The surface this binder covered ran from a helix bearing an exposed tryptophan, across a patch of nonpolar and histidine side chains, to the start of another helix and a neighbouring loop. It belonged to an HTH domain-containing protein from Haloarchaeobius, and the binder was a helical miniprotein of 91 residues.

The target sequence: MTGEFPTGTRLELWLRPSCEWMCRHEKGLVECTKGLADAGVVDEVQVEQWGKYAPIDPADASTESERKASERLAEYREWARDADVELHAFSRTAVLTRGGDPVTMQVLPLVALASYDADGELLWVVPHGQGSAAVSVTERLDELEALASEDRVLVAD

The starting binder: GLSLEEEVEKILEKRLEEAKKSEDPKKVLKEAHKEVLKRLSTAQDYKNFLELFEFFVQNKAPALTKYYHKLEDEFENKDYKEFLKEKGLEQ

The two are predicted to dock like this:
Amino acid sequence: MTGEFPTGTRLELWLRPSCEWMCRHEKGLVECTKGLADAGVVDEVQVEQWGKYAPIDPADASTESERKASERLAEYREWARDADVELHAFSRTAVLTRGGDPVTMQVLPLVALASYDADGELLWVVPHGQGSAAVSVTERLDELEALASEDRVLVAD
Amino acid sequence: GLSLEEEVEKILEKRLEEAKKSEDPKKVLKEAHKEVLKRLSTAQDYKNFLELFEFFVQNKAPALTKYYHKLEDEFENKDYKEFLKEKGLEQ
């Protein structure tokens, strides 16, 4: 997508608890993300878990994890609108019944990565894209790892 | 010698590269789904496969995510029920 993006000071990696075949992939993402803090690329990494669904309205959340996810989704959508990008991994909704009432739910991706500055402002979230171009969690992590090799204001060649 | 998961991953990698170049990505994703189903035996295999499929699309072919999402409900419901029936696993 682009080779230039703000690095931020804190990364938030969201994962959906998943089946046996996904376990090693998720473990690899966690280790890679935490490695960025170990390498000094960012100050902090936080790993979070969400389910397959979170309500569009945080007030409809049945757990703290769902409420946190719903609040993050609102933040991601505002960022994406301002940045003029698509959150293609967050494009599906569903209606589920809770206590006999329909609730509109966001279908959550298996993985997402968000970056925040020192003031707690969201700088970007992946996956995102526009048209045929897209940036995945894995691609962004690779880009961040490359910055570790350039940490001393040297030309990378 | 490959485990079932590894065989599925190999099919997905090949088919996602094909879908990236296709004029009809949804068709290729449906073909990939059918090809993998031939290797699966249990309801758990099917659920494992769909999570892996979603992950591979989002992380190896993210531009195809919109096409996958249009198929996802069919994969999770209609095709899952047909798979269970074909394997004699329905309740």

Nobody measured binding here; every structure and outcome was a computed prediction. Each new design was made from the best so far, the working design, and compared with it.

## Design 1: positions 59 and 90

Asn59Gln/Glu90Lys came out as a probable wash. On the binder's third helix, Asn59 had hydrogen-bonded to the target's Thr138. The longer glutamine kept that bond and added backbone bonds with Ser136 and Thr138, for no apparent benefit. Position 90, in a loop, made no lasting contact either way. The starting binder remained the working design.

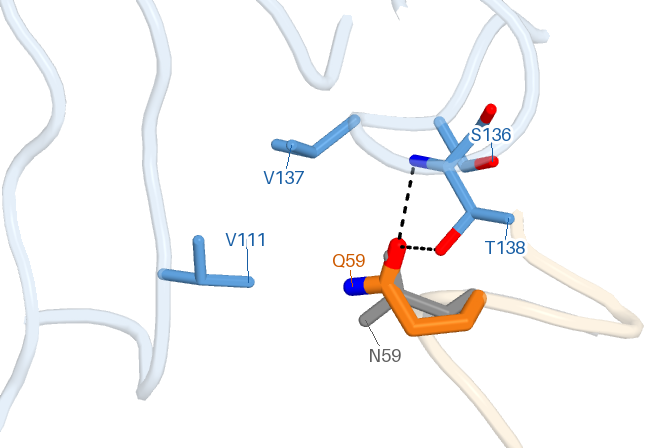
Asn59Gln beside the target's Ser136, Val137 and Thr138, with the old side chain gray, the new one orange and target residues blue. Each close-up shows one of several predicted models, with close polar atoms joined by dashes; some don't hold up in repeat predictions, and the text doesn't count them.

## Design 2: positions 8 and 56

With Val8Glu/Phe56Tyr, the prediction was a regression from the working design. Position 8, on the first helix, still lay against the target's Trp21, and position 56 against its His25. Both side chains had become more polar, which may have suited these ring faces poorly. The binder's Phe55 also lost touch with the target's Val111.

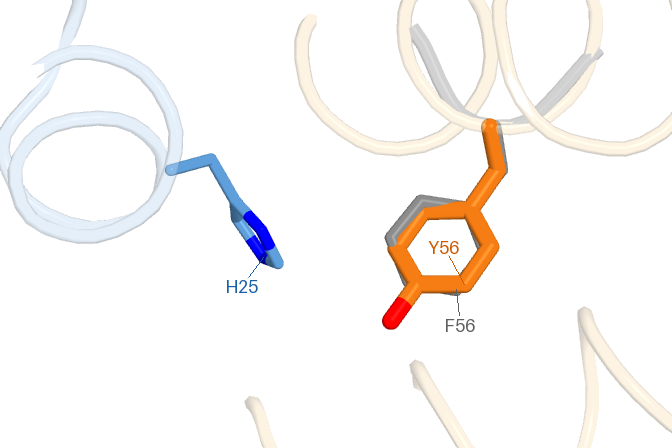
Phe56Tyr next to the target's His25.

## Design 3: positions 55 and 59

Predicted binding after Phe55Leu/Asn59Lys was far worse than that of the working design. Phe55 had nestled among the target's Met22, His25, Leu29 and Val111; leucine gave up Leu29 and touched Leu110 instead. Lys59 hydrogen-bonded to the target's His25 but brought a positive charge beside Thr138. Either the lost ring or the new charge could have been responsible.

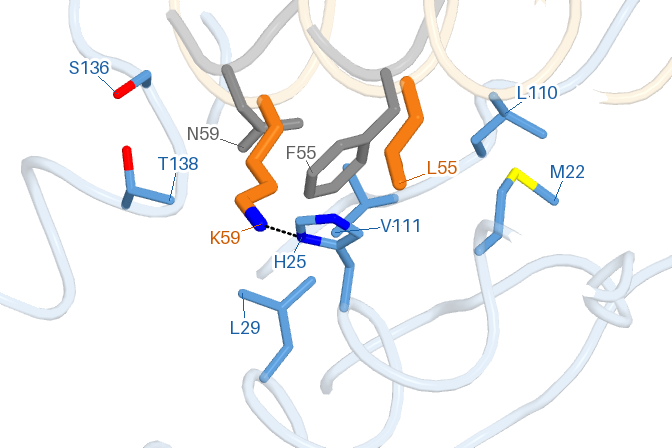
Phe55Leu and Asn59Lys among the target's Met22, His25, Leu29, Val111 and Thr138.

## Design 4: positions 4 and 49

Leu4Glu/Phe49Ile was a probable impairment. Leu4, on the first helix, had rested against the target's Trp21, whereas glutamate hardly reached it. Position 49 only grazed that ring before and after. Losing nonpolar cover for the tryptophan was a plausible cause, though the binder's Glu76 also lost its salt bridge to the target's Lys52.

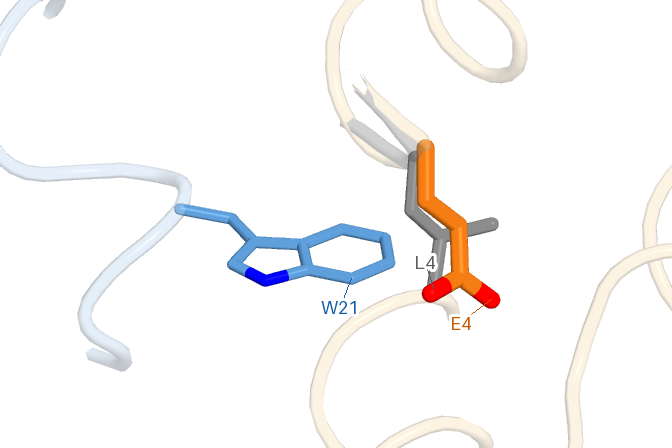
Leu4Glu beside the target's Trp21.

## Design 5: positions 45 and 51

For Asp45Asn/Glu51Arg, both on the third helix, the prediction was no real change. Asn45 settled against the target's Trp21, which aspartate had only brushed. Arg51 stayed against the target's Cys19, but gave up the hydrogen bond to its backbone and approached the like-charged Arg16. Perhaps gain and loss cancelled, or neither mattered much. The pair was not kept.

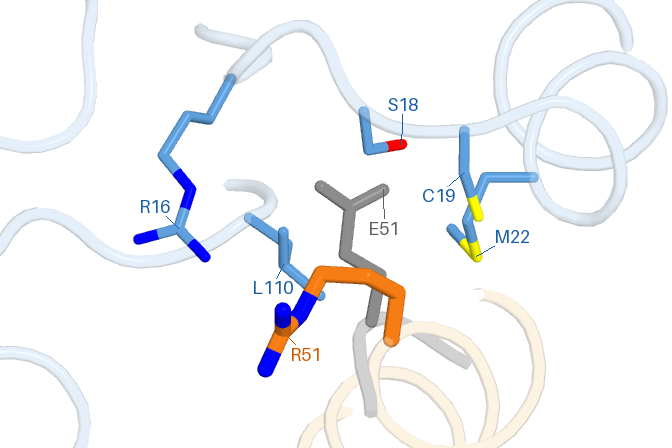
Glu51Arg near the target's Arg16, Ser18 and Cys19.

## Design 6: positions 5 and 68

After Glu5Gln/Tyr68Phe, binding was expected to be better than that of the working design. Glu5 had leaned on the target's Trp21 and formed a salt bridge with Arg24. Glutamine stayed against the tryptophan and traded the bridge for a hydrogen bond to its backbone, while the binder's Leu52 joined in around the ring.

Position 68, on the fourth helix, had no lasting target contact, but could have acted through the binder's own fold, so the credit belonged to the pair. This became the working design.

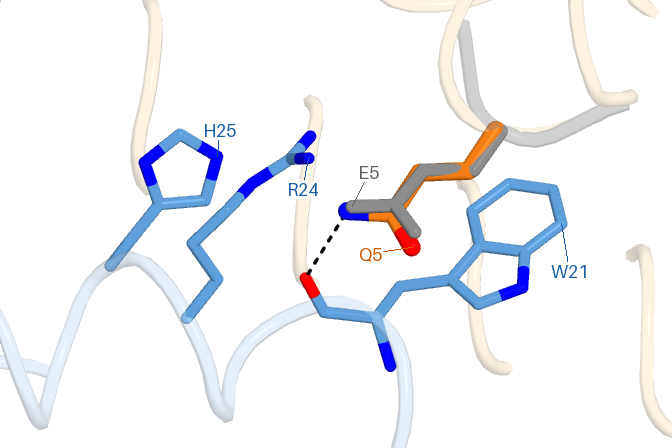
Glu5Gln with the target's Trp21, Arg24 and His25.

## Design 7: positions 8 and 62

Val8Phe/Pro62Lys was a probable impairment, and a large one. Phe8 touched the target's Trp21, as valine had. Pro62, on the fourth helix, had sat against the target's Ala134 and Ser136; lysine left Ser136, hydrogen-bonded to the Ala134 backbone and formed a salt bridge with Glu139. Those attractive contacts did not explain the result. The proline's rigidity may have mattered, or phenylalanine may have been too bulky.

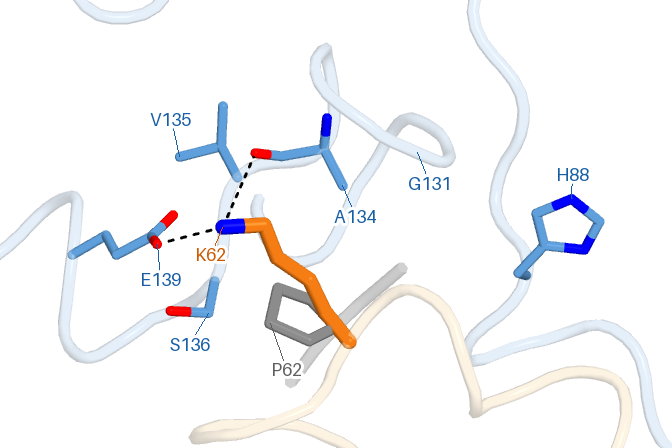
Pro62Lys near the target's Ala134, Ser136 and Glu139.

## Design 8: positions 59 and 76

Asn59Arg/Glu76Asp brought a steep predicted regression. In the working design, Asn59 had hydrogen-bonded to both the backbone and the side chain of the target's Thr138. Arginine lost those bonds and reached to His25, much as lysine had. The shorter Asp76 lost its salt bridges to the target's Lys52 and Arg92. A positive charge at 59 had now accompanied two large declines, though never as the only substitution.

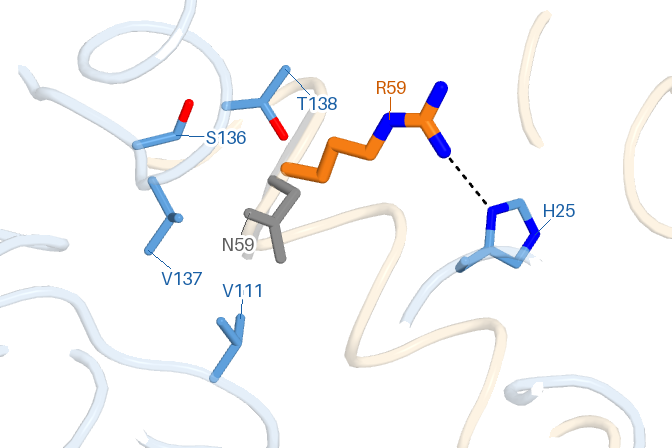
Asn59Arg with the target's His25, Ser136 and Thr138.

## Design 9: positions 40 and 45

Modelled binding after Leu40Lys/Asp45Tyr was worse than that of the working design. Leu40, in a binder loop, had skimmed the target's Trp21, and lysine made no lasting contact. Tyr45 lay against the tryptophan more fully than aspartate had, but that extra cover was evidently not enough. Farther away, the salt bridge from the binder's Glu76 to the target's Lys52 disappeared.

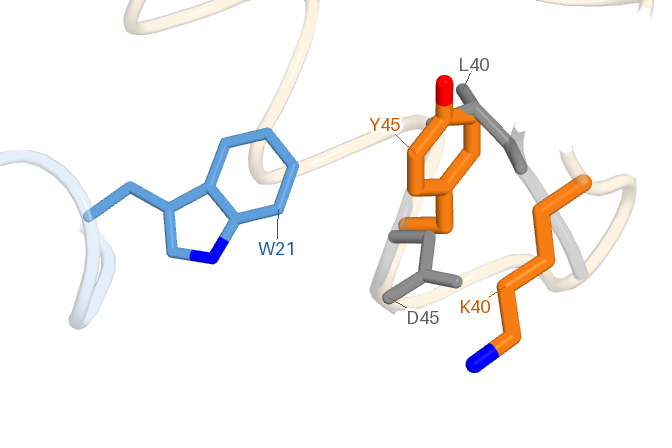
Leu40Lys and Asp45Tyr around the target's Trp21.

## Design 10: positions 59 and 72

Asn59Glu/Glu72Leu was a probable improvement. Glu59 kept the asparagine's hydrogen bonds, added one to the backbone of the target's Val137, and lay against Val111 and Val137. Val137 and Thr138 open a helix, where free backbone NH groups generally welcome a negative charge, so a carboxylate plausibly suited the spot.

Leu72, on the fourth helix, gave up a salt bridge to the target's Arg92 but still lay along it. The binder's Gln58 also gained contacts with the target's Ala89 and Pro127 and a hydrogen bond to the Val111 backbone. Both substitutions were carried into the new working design.

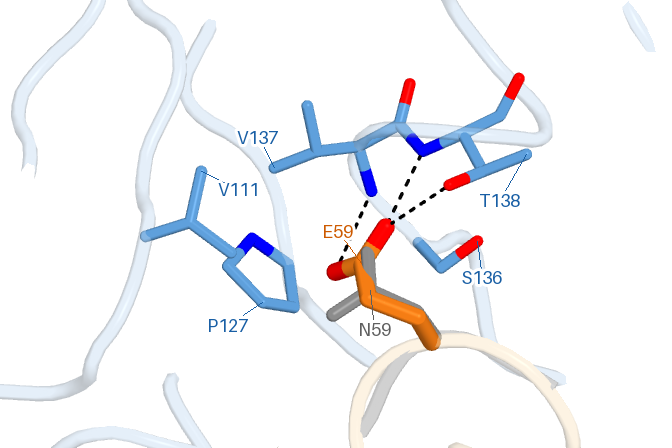
Asn59Glu with the target's Val111, Ser136, Val137 and Thr138.

## Design 11: positions 5 and 45

The prediction for Gln5Leu/Asp45Tyr was no change from the working design, which stayed in place. Leu5 remained against the target's Trp21 without the backbone hydrogen bond, and Tyr45 again met the ring. That bond therefore looked dispensable, at least in this pairing. Seeing Tyr45 tolerated here also pointed tentatively to Leu40Lys as the trouble in design 9.

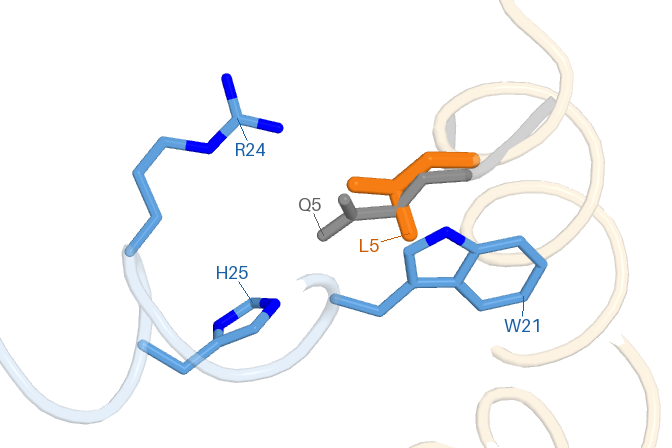
Gln5Leu beside the target's Trp21, Arg24 and His25.

## Design 12: positions 58 and 62

After Gln58Lys/Pro62Phe, predicted binding was worse than that of the working design. Lys58 hydrogen-bonded to the backbone of the target's Ala89 but let go of Val111 and Pro127. Phe62 left the target's Ser136 and spread over His88, Ala89 and Pro127 through Gly129. Meanwhile the binder's Lys66 lost its salt bridge to the target's Glu86. The large ring may have gained its contacts at its neighbours' expense.

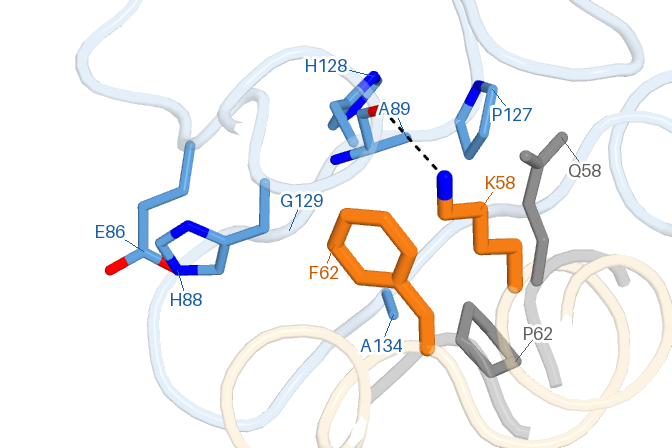
Gln58Lys and Pro62Phe near the target's His88, Ala89, Pro127 and Ala134.

## Design 13: positions 55 and 69

Phe55Lys/His69Lys was a probable impairment. Lys55 still touched the target's Met22 and Val111 but no longer His25 or Leu29, and its charge was presumably a poor match for that largely nonpolar patch. On the fourth helix, Lys69 preserved the histidine's hydrogen bond to the target's Ser91 and its contact with Arg92, but lost Ala89. The binder's Gln58 also shed its recently gained contacts.

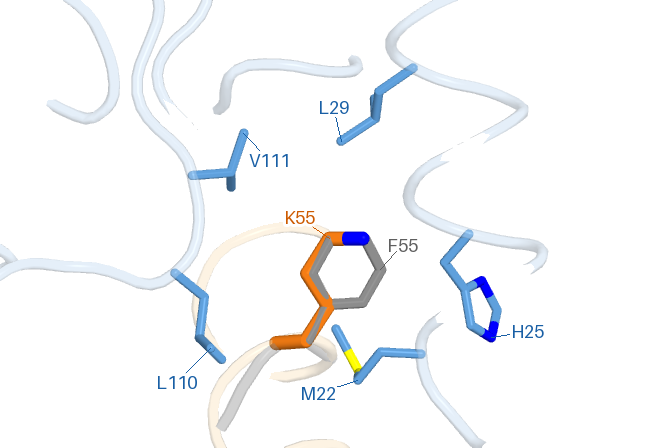
Phe55Lys among the target's Met22, His25, Leu29 and Val111.

## Design 14: positions 59 and 72

With Glu59Asn/Leu72Tyr, the prediction was a regression. Restoring asparagine kept the hydrogen bonds with the target's Ser136 and Thr138 but lost the contacts with Val111 and Val137. The binder's Gln58 also let go of the target's Val111 and Pro127. Tyr72 lay along the target's Arg92 as leucine had, so the visible losses centred on positions 58 and 59.

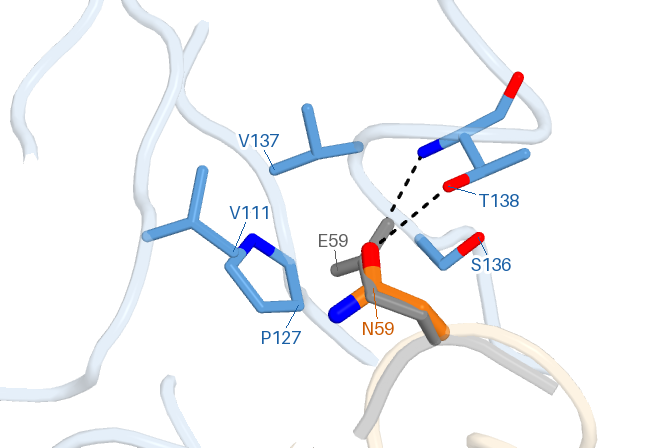
Glu59Asn beside the target's Val111, Pro127, Val137 and Thr138.

## Design 15: positions 59 and 69

Computed binding after Glu59Asn/His69Asn was on par with that of the working design, which was retained. Positions 58 and 59 lost the same contacts as in design 14. Asn69 left the target's Ala89, held on to Ser91 and Arg92, and added a hydrogen bond to the His88 backbone. Either that bond made up for the missing glutamate, or the glutamate mattered less than its contacts suggested and Tyr72 had been the earlier liability.

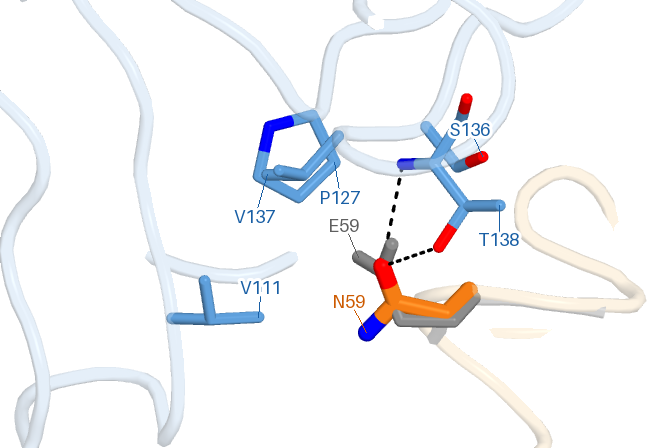
Glu59Asn with the target's Ser136, Val137 and Thr138.

## Design 16: positions 6 and 51

Glu6Thr/Glu51Ser was a probable wash and was not kept. Glu6 had only brushed the target's Arg24, and threonine made no lasting contact. Ser51 hardly reached the target's Ser18 and Cys19 and lacked the glutamate's bond to the Cys19 backbone. Together with the tolerated arginine in design 5, this suggested that position 51 contributed little.

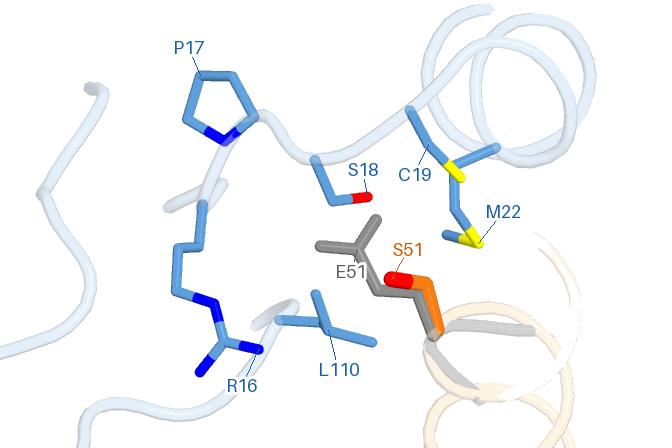
Glu51Ser near the target's Ser18, Cys19, Met22 and Leu110.

## Design 17: positions 51 and 59

Glu51Gln/Glu59Leu brought a predicted regression from the working design. Gln51 preserved the hydrogen bond to the backbone of the target's Cys19. Leu59 lay against the target's Val111 and Thr138, but its side chain could accept no hydrogen bonds, and the binder's Gln58 shifted from the target's Val111 to Leu110. Given how forgiving position 51 had been, a nonpolar group at the start of the target's helix was the likelier cause.

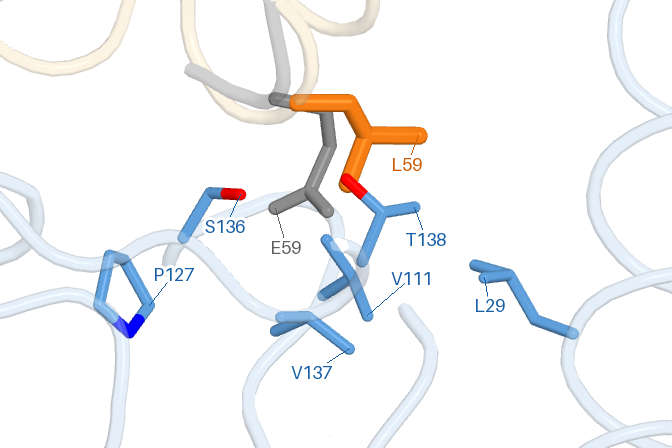
Glu59Leu with the target's Val111, Ser136, Val137 and Thr138.

## Design 18: positions 55 and 66

Binding after Phe55Ser/Lys66Arg was predicted to be far worse than that of the working design. Little Ser55 touched only the target's Met22, leaving His25, Leu29 and Val111 behind, and the binder's Glu9 and Phe56 lost His25 too. Arg66 kept the salt bridge to the target's Glu86, though not the contact with His88. Emptying the space the phenylalanine had filled seemed the main cost.

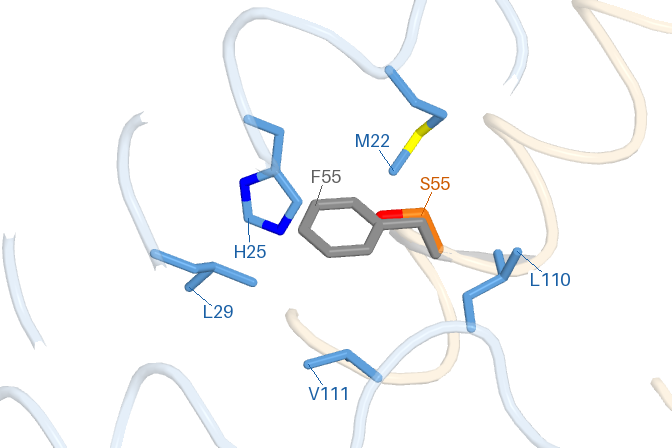
Phe55Ser among the target's Met22, His25, Leu29 and Val111.

## What this target wanted

The best binder overall was design 10, carrying Glu5Gln/Asn59Glu/Tyr68Phe/Glu72Leu. It was predicted to bind far better than the starting binder, with a confidently modelled interface.

Its sequence: GLSLQEEVEKILEKRLEEAKKSEDPKKVLKEAHKEVLKRLSTAQDYKNFLELFEFFVQEKAPALTKYFHKLLDEFENKDYKEFLKEKGLEQ

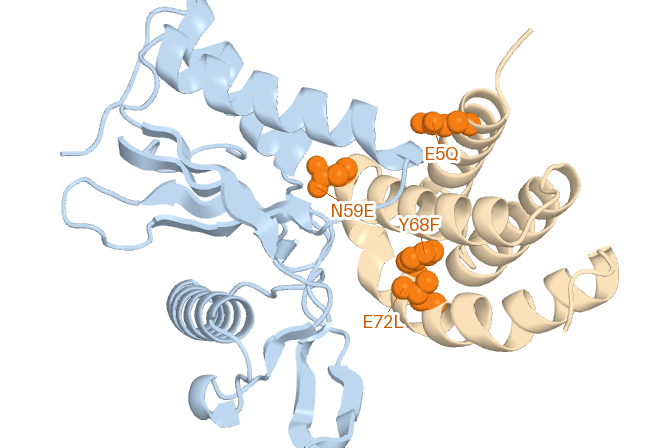
The final complex, with the target pale blue, the binder pale orange and the side chains that differ from the start as orange spheres.

Substitutions always came in pairs, so lessons about single positions remained inferences. The predictions favored a large aromatic residue at binder position 55, against the target's Met22, His25, Leu29 and Val111; designs with leucine, lysine or serine there all fell back. At 59 they favored a hydrogen-bond acceptor facing the target's Val137 and Thr138, with glutamate in the best design and asparagine or glutamine also workable.

Around the target's Trp21, they favored nonpolar cover from Leu4, Val8 and Leu52, with glutamine or leucine at 5. The best design also had Gln58 reaching the target's Val111 backbone, a compact proline at 62, a hydrogen-bonding residue at 69 for the target's Ser91, and Leu72 along its Arg92, with Asp73 and Glu76 supplying salt bridges. Positions 45 and 51 appeared to leave room for variation.

The predictions argued against lysine, arginine or leucine at 59, glutamate at 4 or 8, a long or bulky replacement for Pro62 and, above all, giving up the ring at 55.